Mutating a nanobody against an archaeal exosome protein

The target was an exosome protein from the TACK group of archaea, or possibly one domain of it.

Target sequence: MMKMEISFIVHATEDYDKILNALKNTLGVETRRFSRRDLSGHYGNPLIYCKINLDSRESNTVLTRIRDRLDPIDLQFLKQSIDEYYDRNSLYIRLDKQYLCKGQVKFVITDPIKIVVRNIKLDRLMKILFE

Starting nanobody: QVQLQESGGGLVQAGGSLRLSCAASGSLSLFSQLDWDRQAPGKQRELVATIITGYGGYYADSVKGRFTISRDNAKNTVYLQMNSLKPEDTAVYYCNAQPGVRLRRLYDYWGQGTQVTVSS

Predicted structure:
Amino acid sequence: MMKMEISFIVHATEDYDKILNALKNTLGVETRRFSRRDLSGHYGNPLIYCKINLDSRESNTVLTRIRDRLDPIDLQFLKQSIDEYYDRNSLYIRLDKQYLCKGQVKFVITDPIKIVVRNIKLDRLMKILFE
Amino acid sequence: QVQLQESGGGLVQAGGSLRLSCAASGSLSLFSQLDWDRQAPGKQRELVATIITGYGGYYADSVKGRFTISRDNAKNTVYLQMNSLKPEDTAVYYCNAQPGVRLRRLYDYWGQGTQVTVSS
């Protein structure tokens, strides 16, 4: 059964509630169940580590919302180079926090909203994303 | 196809120290984030320490002041120095790396894990 993990770091200068609201409003994530762990730097500077695990129905909702809202250039790269994002029945995508807060979905490498979709065969994943 | 290999685990008495190593088969500069995670029996995997590119090390509250994450770029190795070990630190410890902008493969990189057992 397909499952999804969403995780991200919240820096001291960022707004935790704004990011959670973006996940709820843009991707349809039921954000009440996010786990939260506080991390501390060498000088006590804080970070928050957030994670949620989604079931198959929730995962399908989030995936289809990503597909429908993803920047066209990123969608083209994903389709052309799926094997760079997909390993061992799992899809790895990383979303820009700031774009998500604006209701937009765009890929980023650094400091992302990280999404891992597990237990999905490639042909099923391709149908969901590119039909 | 960068690979990660952990070593340095073992059995140690409470109050003791261990140093874990994670050797990468490629340059550490290829990664945007380097983590140590752990998983105790019957528990979910948890983040223990992280180095985020451009920032220093960050630690979970349960290990702060006792554990230090570091890296040696010349040896392509990430370390976890674990001092003042407690029985609750018993777990399999995993090295994890997230790709940076120069890597073509954008999924996570994981080691196979190393067992740490702390006896009372």
């Amino acid at each position: 059964m397909m499952k999804m993990e969403i995780s991200f770091i919240v820096h001291a200068t960022e707004d935790y509630d704004k990011i959670l609201n973006a996940l709820k409003n843009t991707l349809g994530v039921e954000t009440r169940r996010f786990s939260r762990r506080d991390l501390s730097g060498h000088y006590g500077n804080p970070l928050i580590y957030c994670k949620i695990n989604l079931d198959s129905r929730e995962s399908n909702t989030v995936l289809t919302r990503i597909r429908d809202r993803l920047d066209p250039i990123d969608l083209q790269f994903l389709k052309q180079s799926i094997d760079e994002y997909y390993d061992r029945n799992s899809l790895y995508i990383r979303l820009d926090k700031q774009y998500l807060c604006k209701g937009q979905v765009k890929f980023v490498i650094t400091d992302p909203i990280k999404i891992v979709v597990r237990n999905i065969k490639l042909d099923r994943l391709m149908k969901i994303l590119f039909e | 196809q960068v690979q990660l290999q952990e070593s340095g685990g073992g059995l140690v008495q409470a109050g003791g120290s261990l140093r874990l190593s994670c050797a990468a088969s490629g340059s550490l500069s290829l990664f945007s984030q380097l983590d140590w995670d752990r998983q105790a029996p019957g528990k979910q995997r948890e983040l223990v320490a992280t180095i985020i590119t451009g920032y220093g090390g960050y630690y979970a509250d349960s290990v702060k002041g006792r554990f230090t994450i570091s890296r040696d770029n010349a040896k392509n190795t990430v370390y976890l120095q674990m001092n003042s070990l407690k029985p609750e630190d018993t777990a399999v410890y995993y090295c994890n790396a997230q790709p940076g902008v120069r890597l073509r493969r954008l999924y996570d990189y994981w080691g196979q894990g190393t067992q740490v057992t702390v006896s009372s």

Residues are numbered sequentially along each chain, without an antibody numbering scheme, and belong to the nanobody unless identified as the target's.

The site spanned several strands and neighboring helix and loop residues. On one side, CDR2 and the framework met the target strand running from R37 to G41. On the other, CDR3 lay against target E84, Y85, Y92, R94 and K114. All structures and outcomes here were computed, and none was confirmed by experiment.

Round 1. R104V/L106W in CDR3 was predicted to be harmless but no improvement, so the starting design stayed. Tryptophan kept leucine's backbone hydrogen bond to target E84, reached target F107 and V108, and hydrogen-bonded to target Y85. Valine gave up the salt bridge to target E84, so a gain and a loss may have cancelled.

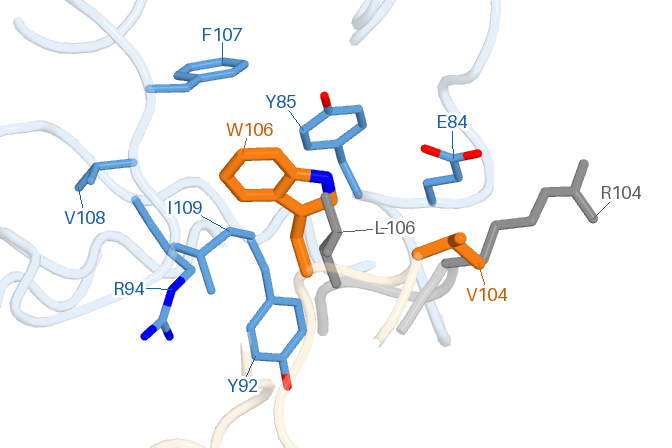
R104V/L106W near target E84, Y85 and F107, with old side chains gray, new ones orange and target residues blue. Here and below, any dashes link polar atoms that lie close in one sampled model; the description keeps to bonds found in a majority of the models.

Round 2. Y55R/L106W gave a better predicted binder and became the best design so far. In CDR2, arginine hydrogen-bonded to target H11, which tyrosine had only grazed. The large indole of W106 again spread across target Y85, R94 and F107 to I109. Either mutation could have contributed, since neither was tried alone.

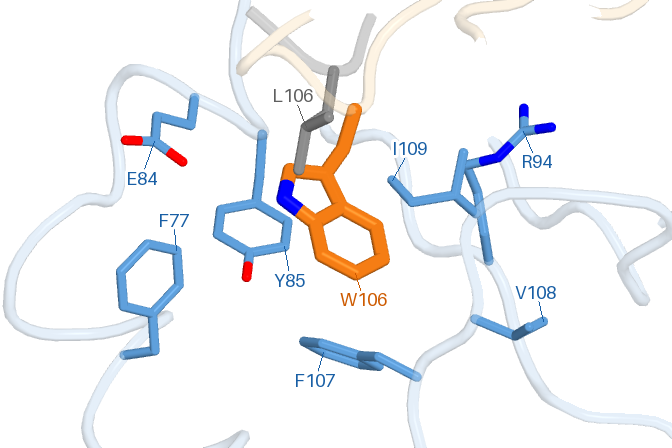
L106W among target E84, Y85, R94, F107 and I109.

Round 3. The calculation disfavored I52F/N96L/Q98L, and it was dropped. Phenylalanine in CDR2 rested against target I9 and L47, but L98 in CDR3 lost glutamine's hydrogen bond to target R94, and L96 had no lasting contact. Leucines may be poor neighbors for the charged target residues R94 and K114.

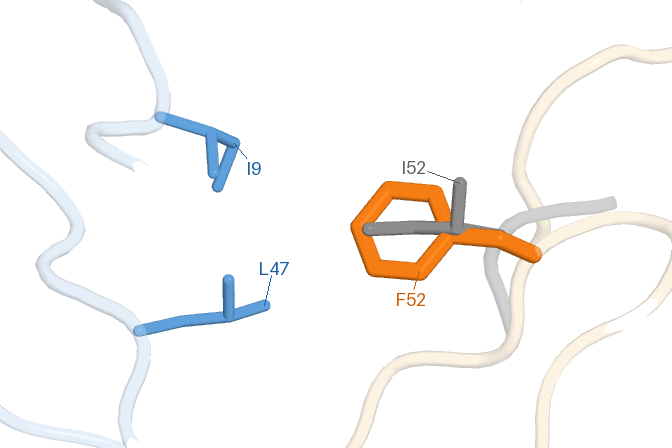
I52F beside target I9 and L47.

Round 4. G100S/R102P in CDR3 was predicted to be very harmful. Both new residues merely brushed target I109, yet W106 lost its hydrogen bonds to target E84 and Y85. Removing glycine and adding proline both restrict a backbone, so the loop may have changed shape.

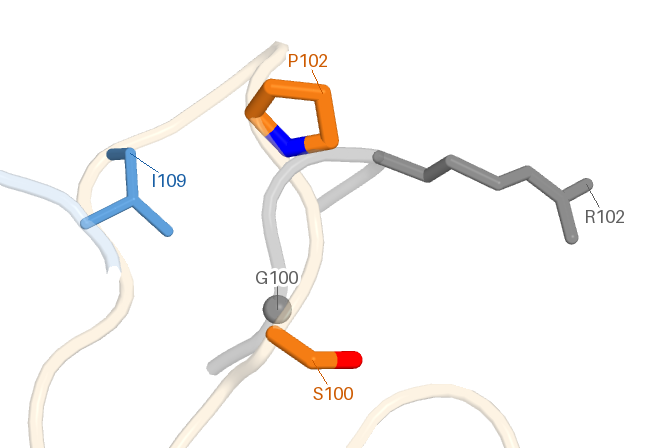
G100S/R102P near target I109.

Round 5. R55K/R105K/Y107H came out neutral in the calculation and was not kept. K105 gained a salt bridge to target D83. Perhaps offsetting this, K55 lost the hydrogen bond to target H11, and the smaller ring of H107 held target Y92 but left target E84 and D87.

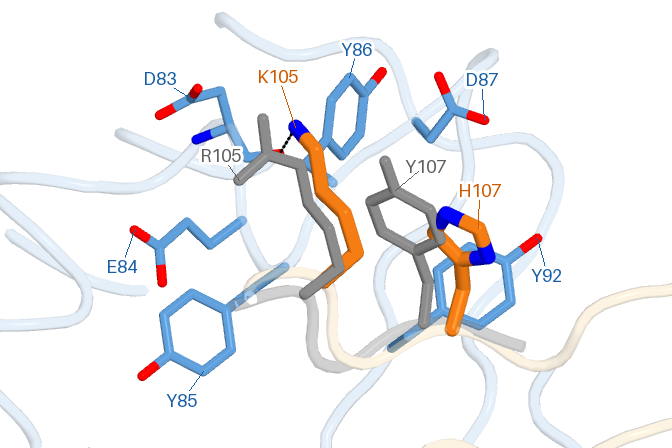
R105K/Y107H with target D83, E84, D87 and Y92.

Round 6. P99L/R105N/Y107F made a poorer predicted binder. N105 added hydrogen bonds to target E84 and R94, and F107 still lay against target Y92. However, leucine lost proline's contact with target R94, and neighboring Q98 lost its hydrogen bond there, which may have outweighed the gains.

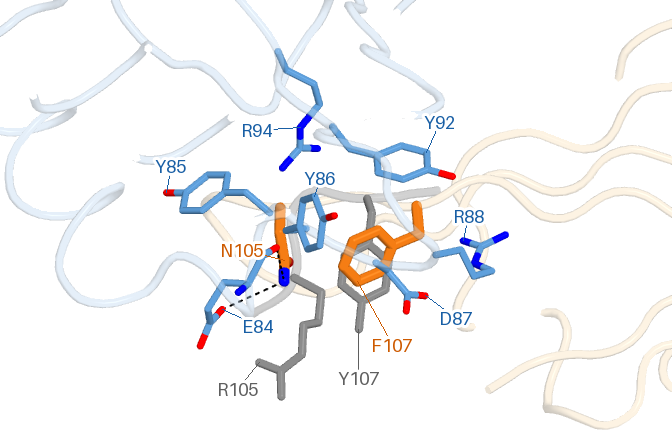
R105N/Y107F with target E84, Y92 and R94.

Round 7. R55F/P99L/Y107Q was strongly disfavored by the calculation. Phenylalanine touched target H11 without arginine's hydrogen bond, and Q107 no longer reached target E84. Positions 98 and 99 again let go of target R94, suggesting that proline's rigid ring helped position this stretch.

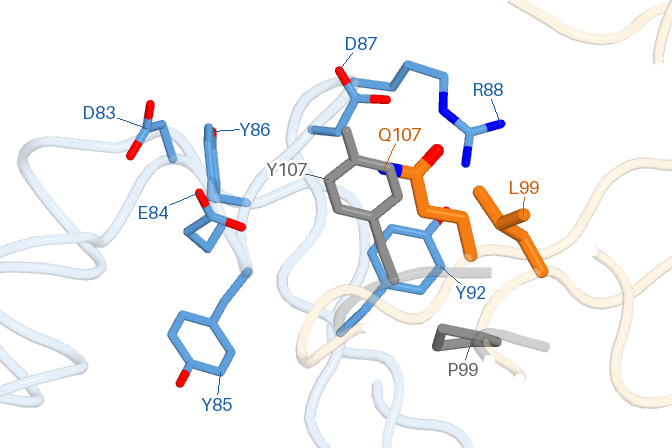
P99L/Y107Q, with target E84, D87 and Y92 shown.

Round 8. Q33E/R104Y/Y107Q was predicted to be harmful. E33 in CDR1 and Y104 in CDR3 remained at the margins of the interface. Glutamine retained target Y92 but lost target E84 and D87, plausibly because it lacked tyrosine's broad ring.

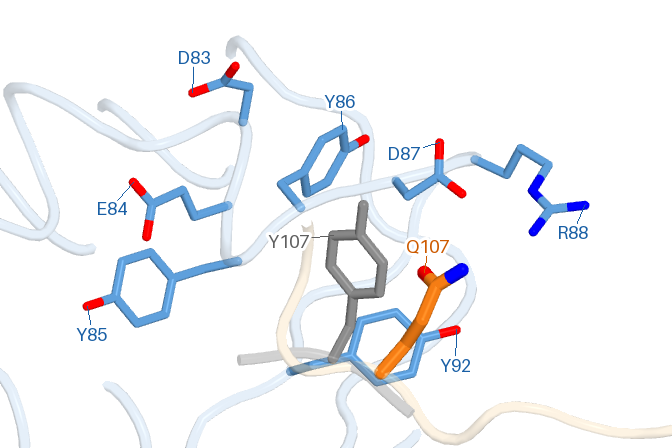
Y107Q near target E84, D87 and Y92.

Round 9. With P99D/W106F/Y107S, the nanobody was a much poorer predicted binder. Its pose shifted: F106 left tryptophan's patch around target Y85 and F107 for target Y92 and K114, while position 99 traded target R94 for K114. Little serine only skimmed the surface that Y107 had covered.

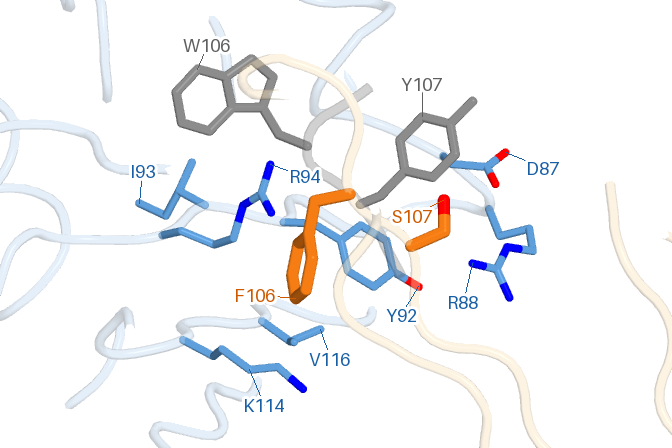
W106F/Y107S with target D87, Y92, R94 and K114.

Round 10. R55L/Y107R/D108L was predicted to be very harmful. No reliable pose emerged, so new contacts could not be read. The mutations removed the side chain bonded to target H11, the ring against target Y92, and the carboxylate paired with target R94 and K114. Placing arginine near that basic pair may have compounded the loss.

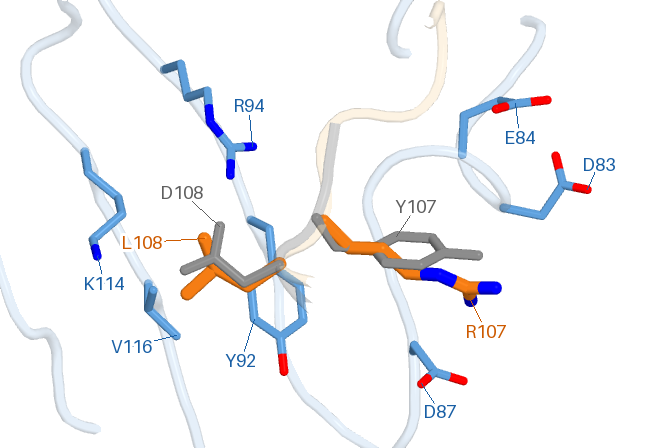
Y107R/D108L with target Y92, R94 and K114.

Round 11. G57A/Y59V/R105G was predicted to be helpful and was carried forward. In CDR2, valine preserved the hydrogen bond to target S40, which needed only backbone atoms, while A57 and G105 made little contact. Elsewhere, nanobody L47 settled against target L39 and nanobody I52 against target I9, but other contacts disappeared. These exchanges did not clearly explain the gain.

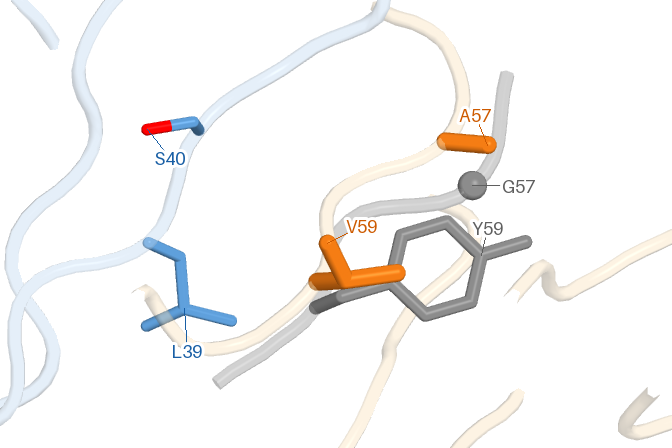
G57A/Y59V beside target L39 and S40.

Round 12. The calculation strongly disfavored S32D/V59F relative to the new best design so far. In CDR1, aspartate loosened serine's contact with target T110. F59 kept its backbone bond, but D61 lost one to target D38. The added charge or the bulkier ring may have disturbed the fit.

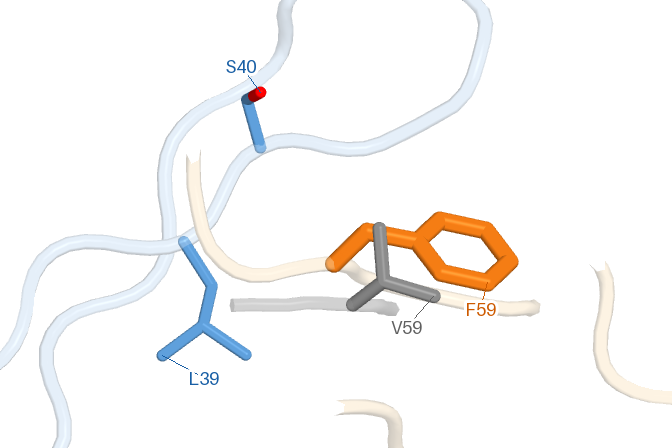
V59F beside target L39 and S40.

Round 13. V59Y/G100S produced a much poorer predicted binder. Contacts at both positions hardly changed, but the bond from D61 to target D38 and the contact of I52 with target I9 vanished, as in round 12. An aromatic residue at 59 may no longer have fitted, although G100S had also accompanied a large loss in round 4.

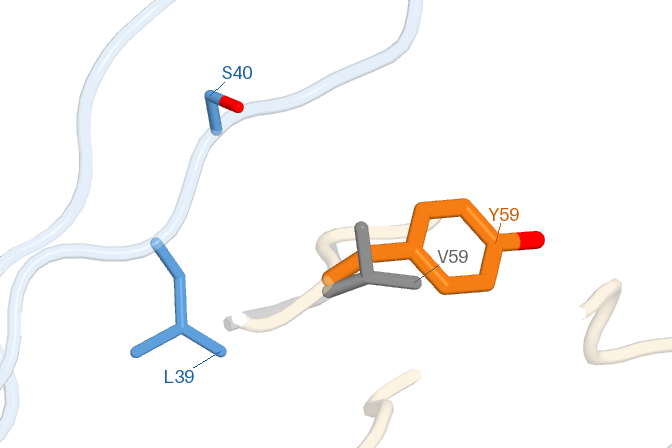
V59Y beside target L39 and S40.

Round 14. V101R/R102P/R104V in CDR3 was favored by the calculation and became the best design so far. The new residues scarcely met the target, and position 102 even lost a salt bridge to target E84. Yet P99 regained target R94, and W106 closed against target E84 and F107, suggesting a better loop shape. Proline at 102 was thus acceptable here, casting more suspicion on G100S in round 4.

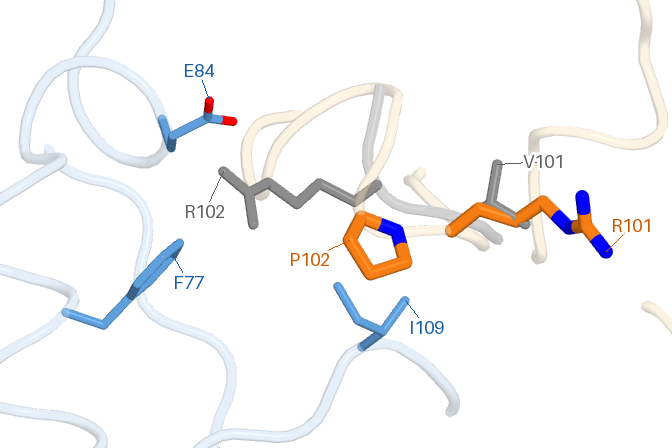
V101R/R102P near target F77, E84 and I109.

Round 15. T50R/A57G/W106L was predicted to be very harmful, and the complex could not be modelled with confidence. Returning to leucine probably sacrificed tryptophan's reach, but a long, charged arginine near target L39 or a more flexible glycine in CDR2 could also have mattered.

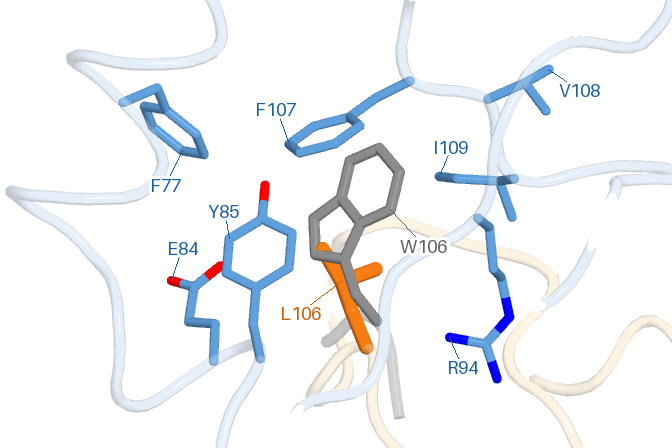
W106L with target Y85, R94, F107 and I109.

Round 16. Y58I/W106T yielded a far poorer predicted binder. Isoleucine in CDR2 kept target L39 and L47 but lost target S40, G41 and the hydrogen bond to target N45. Threonine made new hydrogen bonds yet fell short of target F107 to I109. Extra polar bonds apparently could not replace the two aromatic surfaces.

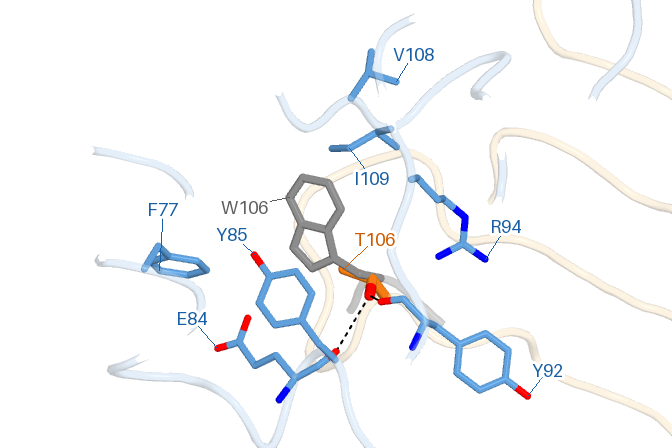
W106T with target E84, Y85, Y92 and R94.

Round 17. S32D/Y58F/W106E was heavily disfavored by the calculation. Phenylalanine preserved tyrosine's packing but, lacking a hydroxyl, lost the bond to target N45. Neither D32 nor E106 held a stable contact, and glutamate probably suited tryptophan's largely nonpolar patch poorly, especially beside target E84.

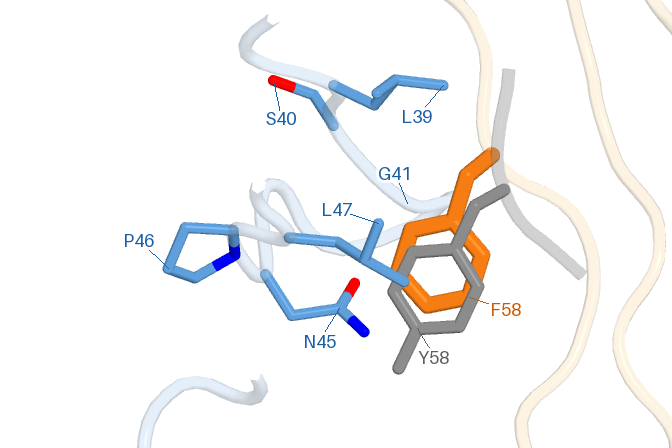
Y58F with target L39, S40, G41, N45 and L47.

Round 18. I52W/Y58G/W106V was predicted to be very harmful and left the pose uncertain. Glycine and valine removed large rings from both sides of the interface, while tryptophan at 52 may have crowded target I9. Their separate effects could not be distinguished.

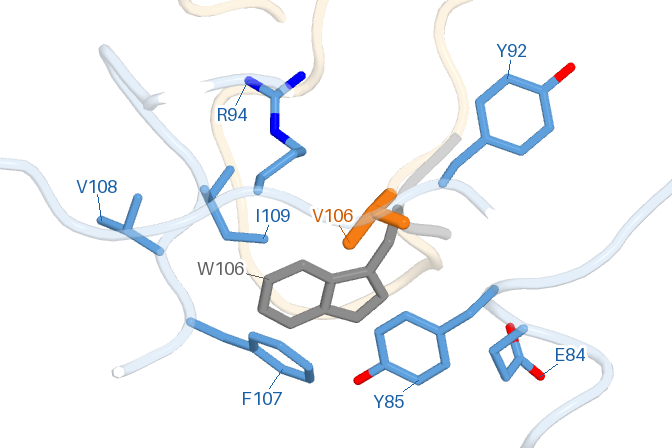
W106V with target Y85, R94, F107 and I109.

The best design overall came from round 14. It carried Y55R/G57A/Y59V/V101R/R102P/R104V/R105G/L106W and was a far better predicted binder than the start, with a confidently modelled interface.

Final nanobody: QVQLQESGGGLVQAGGSLRLSCAASGSLSLFSQLDWDRQAPGKQRELVATIITGRGAYVADSVKGRFTISRDNAKNTVYLQMNSLKPEDTAVYYCNAQPGRPLVGWYDYWGQGTQVTVSS

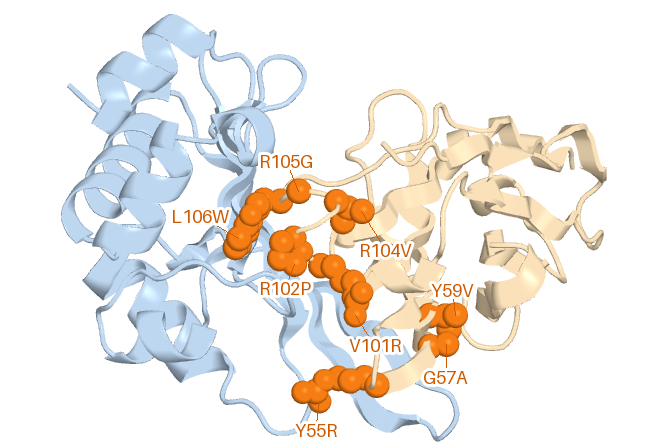
The final complex, with the target pale blue, the nanobody pale orange and side chains that differ from the start as orange spheres.

For this target, the predictions favored an aromatic anchor on each side of the site. W106 covered target Y85, R94 and F107 to I109, while Y58 covered target L39 to G41 and hydrogen-bonded to target N45. Around them, the favored designs kept tyrosine at 107 against target Y92, acidic D108 paired with target R94 and K114, and polar Q98 and rigid P99 beside target R94. Arginine at 55 supplied a hydrogen bond to target H11, and framework E46 a salt bridge to target R37. Position 59 bonded through its backbone, so a compact valine sufficed.

The predictions argued against smaller or charged replacements for W106, stripping the ring from Y58, and losing P99, G100 or the charge of D108. Aspartate at 32 also appeared only in disfavored designs. Because these mutations always came with others, each warning is an inference. Overall, the calculation favored broad aromatic packing, an acidic partner for the target's basic pair, and a CDR3 shaped to hold both in place.